The binder in this example covers a patch of strands and loops on a cupin from Hyphomicrobiales, where an exposed tryptophan lies among aliphatic, polar and charged side chains. The starting design is a 63-residue minibinder with three helices.

Target: MSAAFDVLHLTENATGESHFSQFDLPLKETRFAPPALPFLVSPVMPTKGYVAIRIPVGWVGELHQSPHRQILFCMAGALKVTASDGEVRLVEAGSVWQMEDVQGKGHWSEVPSQVPFDAVILLLDGEA

Starting binder: SDEPKDEFRELIKRLNKYDGSPRGKAVRKEFKKLMQALLKSKDEAEMKELVAQAREKLEELEQ

Every structure and outcome here is a computer model's reading of the interface, not a laboratory measurement. Each mutant is made from, and compared with, the best design so far, called the template. Replacements always refer to the binder. The first template is the starting design, which the model cannot place reliably on the target.

R28K+K32E is predicted to boost binding greatly, and becomes the template. Helix 2 now has a defined position. Its K28 forms a salt bridge with target E17 and a hydrogen bond to the backbone of target S84, while its E32 lies against target L63 and W108 and pairs with target K105. Reversing the charge at 32 plausibly turns repulsion into attraction, but the two replacements share the credit.

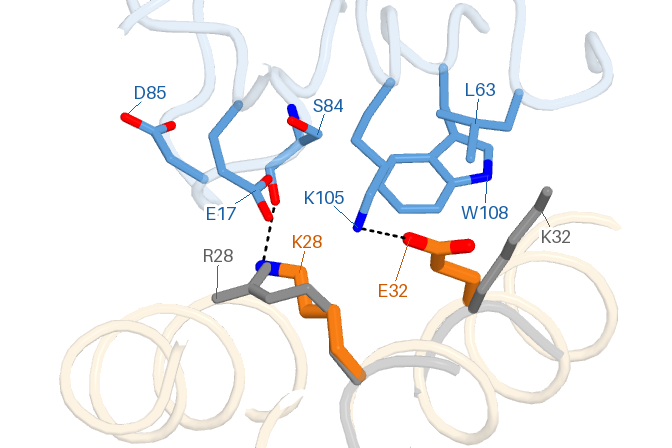
R28K+K32E near target E17, S84, K105 and W108, with old side chains gray, new ones orange and target residues blue. The close-ups each come from a single predicted structure, whose polar contacts are dashed; the discussion ignores those that don't recur across predictions.

M35L+L39R is predicted to diminish binding sharply. In the template, both helix 2 residues rest on target W108; the mutant has no dependable placement. A charged arginine may suit this nonpolar contact poorly, though the branched leucine could also be responsible.

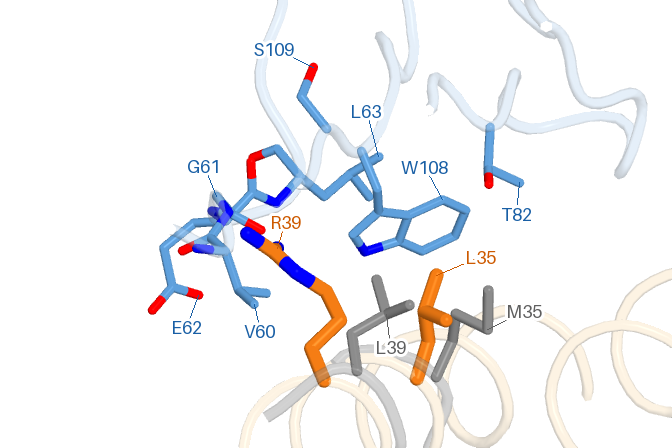
M35L+L39R, laid onto the template's pose, near target V60, L63 and W108.

L39Y is predicted to bind far more weakly. Exchanging this one leucine on target W108 is enough to leave the docking uncertain. Tyrosine can stack with tryptophan, but its large, rigid ring may not fit here.

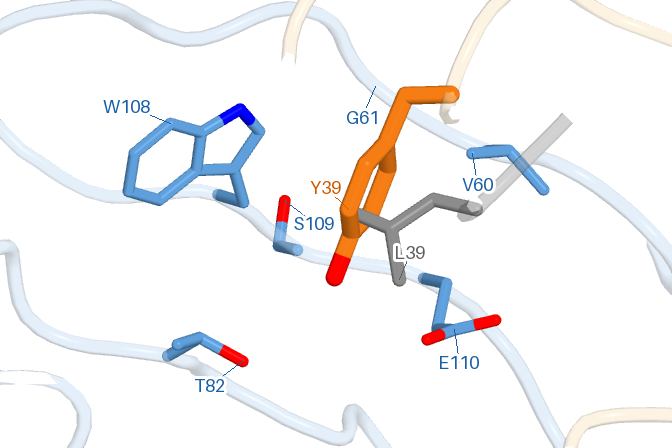
L39Y near target V60, T82 and W108.

Q36D is expected to hurt considerably. In helix 2, Q36 touches target E62 and hydrogen-bonds to target W108 and the backbone of G61 and L63. Aspartate keeps all but the G61 bond, yet brings a negative charge close to E62, a likely source of repulsion. Elsewhere, binder K40 gains packing against E62, while binder N16 and E32 lose theirs against target D85 and W108, respectively.

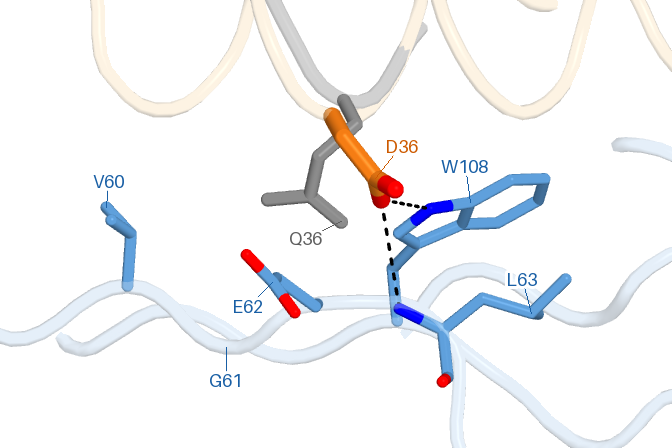
Q36D near target G61, E62, L63 and W108.

K13M+D19L is predicted to diminish binding severely, leaving no clear binding mode. In the template, K13 of helix 1 touches target G86, and D19, in a loop, sits near the like-charged target E17. Removing that repulsion might seem useful, so the contacts do not readily explain the loss.

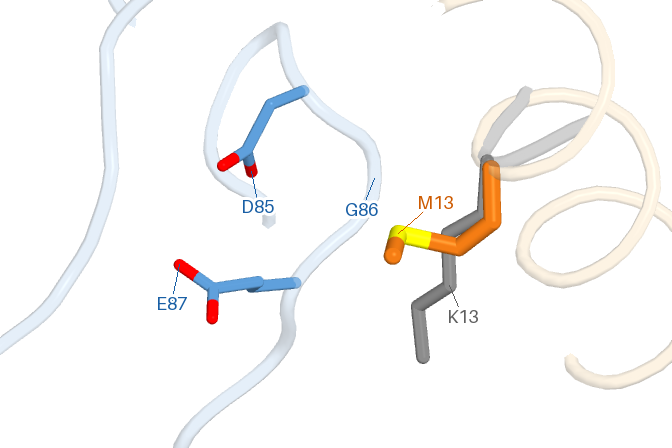
K13M, laid onto the template's pose, near target D85, G86 and E87.

With E32Y, the binder is predicted to bind much more weakly, and its position becomes uncertain. Tyrosine could in principle cover target L63 and W108 as the glutamate does, but it cannot form the salt bridge with target K105. This suggests that the charge matters.

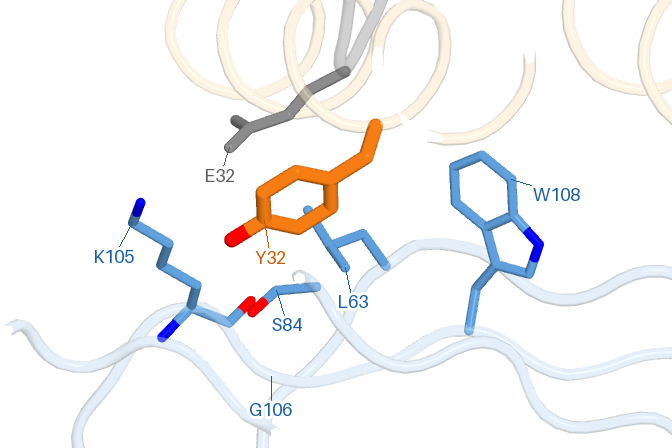
E32Y near target L63, K105 and W108.

D2E is expected to help, and is carried into the template. Both acids, at the start of helix 1, form a salt bridge with target K80, and glutamate also comes near the like-charged target E110. Its extra methylene may allow a more relaxed ion pair, though the contacts alone do not account for the gain.

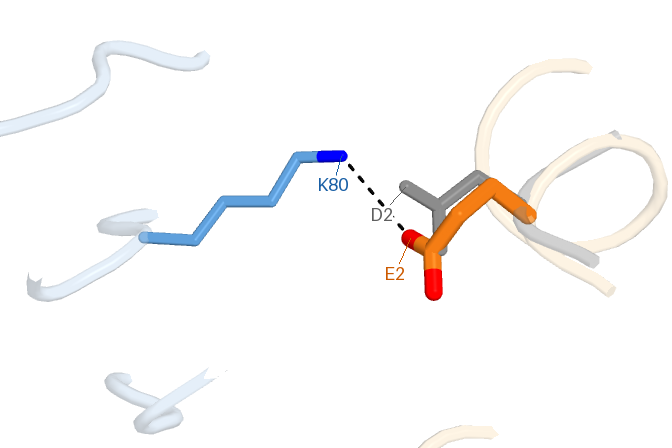
D2E beside target K80.

R9L+L39M is predicted to diminish binding greatly, with no reliable docking. R9 of helix 1, although close to the positive target K80, hydrogen-bonds to target T82, lies across T82 and V88, and forms a salt bridge with target E110. Leucine can make neither polar interaction. The simultaneous change to L39, on target W108, prevents assigning the loss to R9L alone.

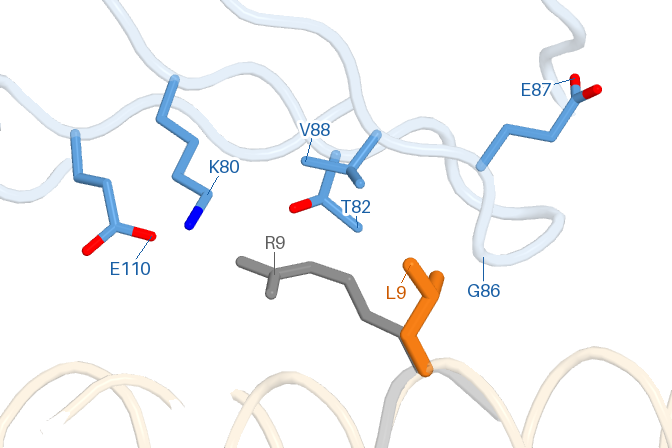
R9L, laid onto the template's pose, near target K80, T82, V88 and E110.

D6Y+L39A is expected to hurt badly, and the model cannot settle on an arrangement. D6 of helix 1 has no lasting contact with the target, whereas L39 touches target W108. Alanine is probably too short to preserve that packing, although the new tyrosine may also interfere.

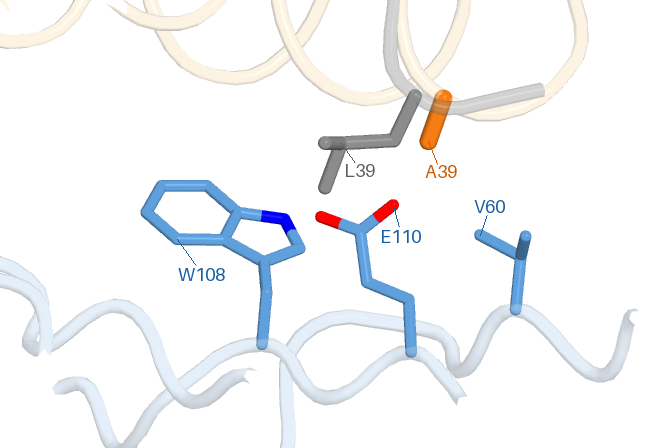
L39A, laid onto the template's pose, near target V60, W108 and E110.

M35Y+L39H is predicted to bind far more weakly. Both nonpolar side chains on target W108 become rings bearing polar groups, and the complex is no longer well defined. Hydrophobic chains without rings may fit this tryptophan better.

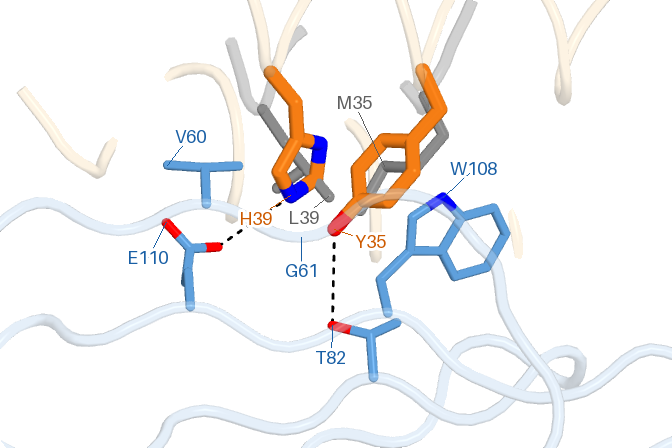
M35Y+L39H near target V60, T82 and W108.

For K13E+K40M, a steep fall in binding is predicted, with no trustworthy placement. Methionine gives up the salt bridge between K40 of helix 2 and target E62. Glutamate at 13 brings negative charge toward target G86, which is flanked by the acidic D85 and E87. Either change could be costly.

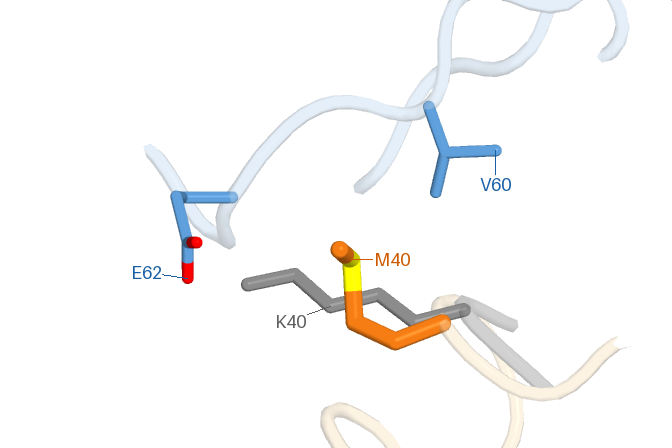
K40M, laid onto the template's pose, near target V60 and E62.

E2Y is predicted to diminish binding drastically and leaves the binder's location in doubt. Tyrosine removes the repulsion with target E110, but also the salt bridge with target K80. Since both aspartate and glutamate support a defined complex, the ion pair appears to count for more.

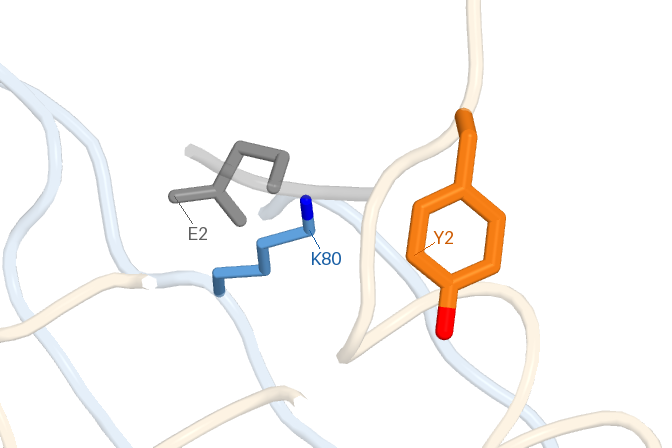
E2Y, laid onto the template's pose, beside target K80.

M35V is expected to hurt a great deal. Methionine reaches target W108, whereas the valine mutant cannot be placed with confidence. Valine is also hydrophobic, but it is shorter and less favorable in a helix, so reach and shape probably matter.

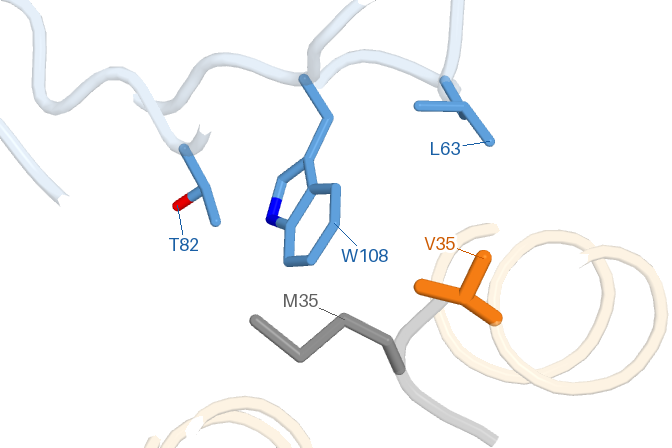
M35V near target L63, T82 and W108.

D19H+Q36H is predicted to bind much more weakly, without a convincing docked structure. Histidine at 19 removes the negative charge near target E17. At 36, its ring may be unable to reproduce the amide's hydrogen bonds to target G61, L63 and W108, though the two effects cannot be separated.

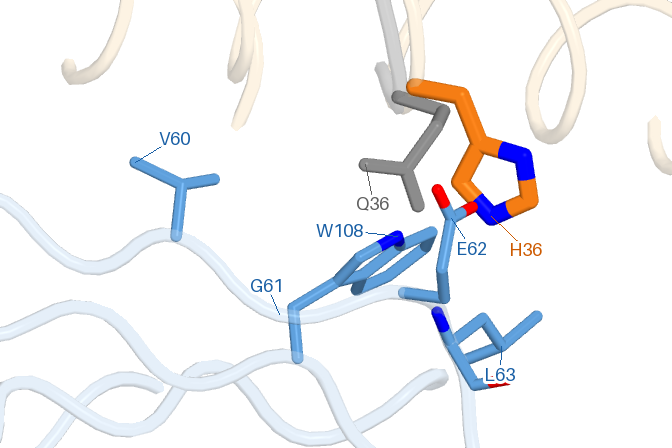
Q36H, laid onto the template's pose, near target G61, E62, L63 and W108.

R9I+E32L is predicted to diminish binding heavily, and the docking again becomes unreliable. The hydrophobic replacements remove R9's salt bridge to target E110 and E32's to target K105. Both original residues also pack against the target, but nonpolar bulk alone apparently cannot stand in for the pair.

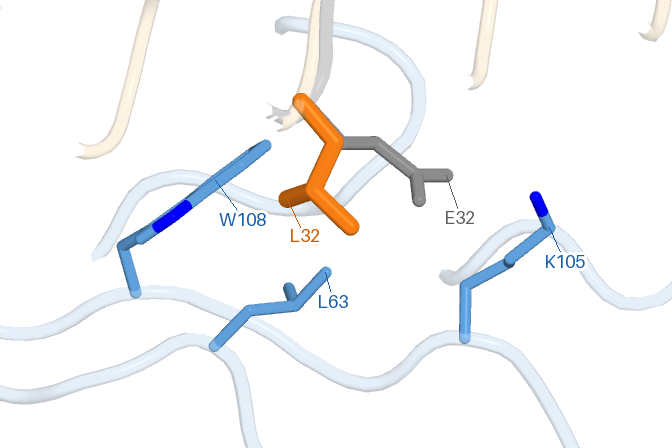
E32L, laid onto the template's pose, near target L63, K105 and W108.

Q36N+A37K is predicted to bind more tightly, and becomes the template. Asparagine loses the bond to target G61 but still touches target E62 and hydrogen-bonds to W108 and the L63 backbone. Binder I12 also gains contact with W108. Position 37, in helix 2, makes no persistent target contact before or after. Asparagine resembles aspartate without the charge, supporting repulsion as the problem in Q36D, though A37K may contribute to this gain.

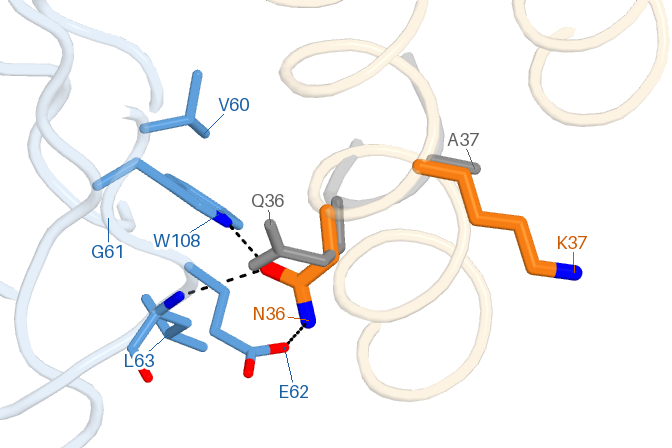
Q36N+A37K, with target G61, E62, L63 and W108.

D19N+E56A is expected to leave binding about the same, so the template stays. Asparagine turns the repulsion with target E17 into a hydrogen bond, while position 56, in helix 3, has no stable target contact either way. A better-looking local contact need not improve the whole prediction.

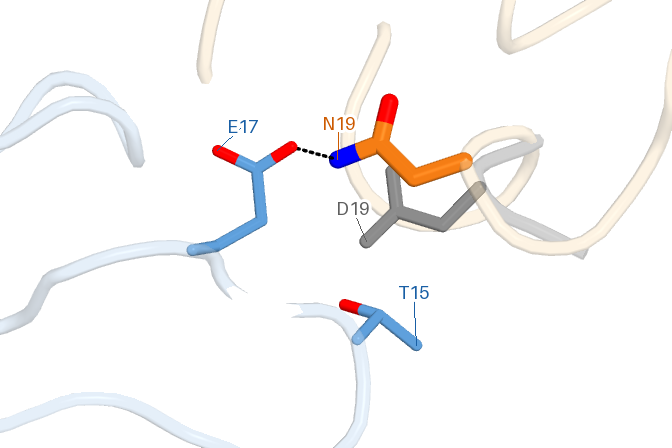
D19N near target T15 and E17.

E32F+N36D is predicted to diminish binding strongly, and the binder shifts to a different pose. Phenylalanine spreads over target L63, A83, S84 and K105 through W108, but has no salt bridge to K105. Aspartate at 36 loses the asparagine's hydrogen bonds and only grazes target L63. The broader packing apparently does not repay the lost polar interactions.

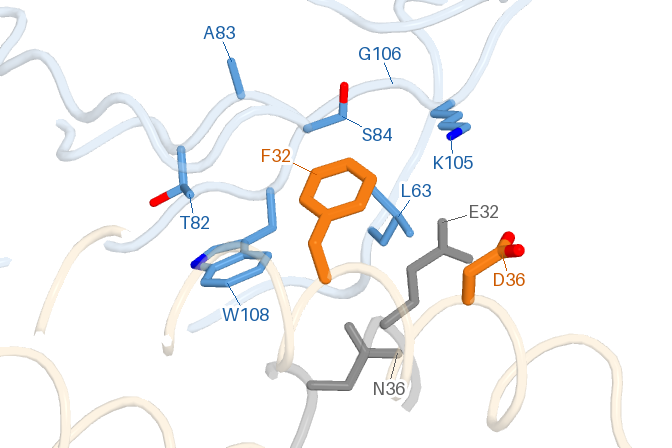
E32F+N36D near target L63, S84, K105 and W108.

The best design overall carries D2E+R28K+K32E+Q36N+A37K. It has a confidently modelled interface and is predicted to bind far more tightly than the start.

Final binder: SEEPKDEFRELIKRLNKYDGSPRGKAVKKEFEKLMNKLLKSKDEAEMKELVAQAREKLEELEQ

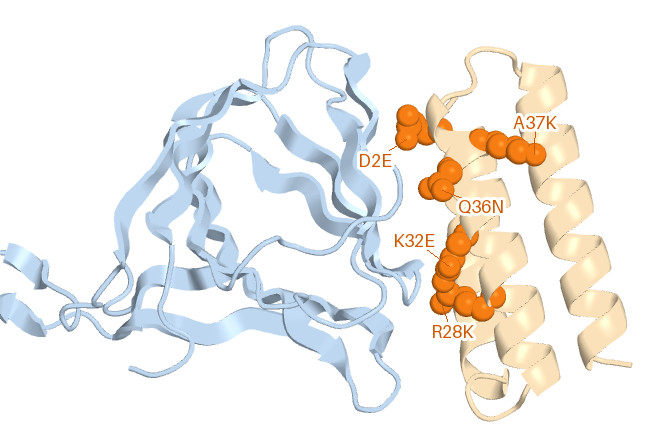
The final complex, with the target pale blue, the binder pale orange and side chains that differ from the start as orange spheres.

The predictions favor a binder that surrounds target W108 with well-fitted nonpolar side chains, here I12, M35 and L39, and places a neutral amide at 36 to hydrogen-bond with W108 and the target backbone. Around this center they favor complementary charges: glutamate at 2 for target K80 and at 32 for target K105. The final model also pairs binder K5 and R9 with target E110, K13 with E87, K28 with E17 and K40 with E62, although none of these is tested alone. The changes to avoid are valine at 35, tyrosine at 39, an acid at 36 beside target E62, and trading a salt bridge for aromatic or hydrophobic bulk.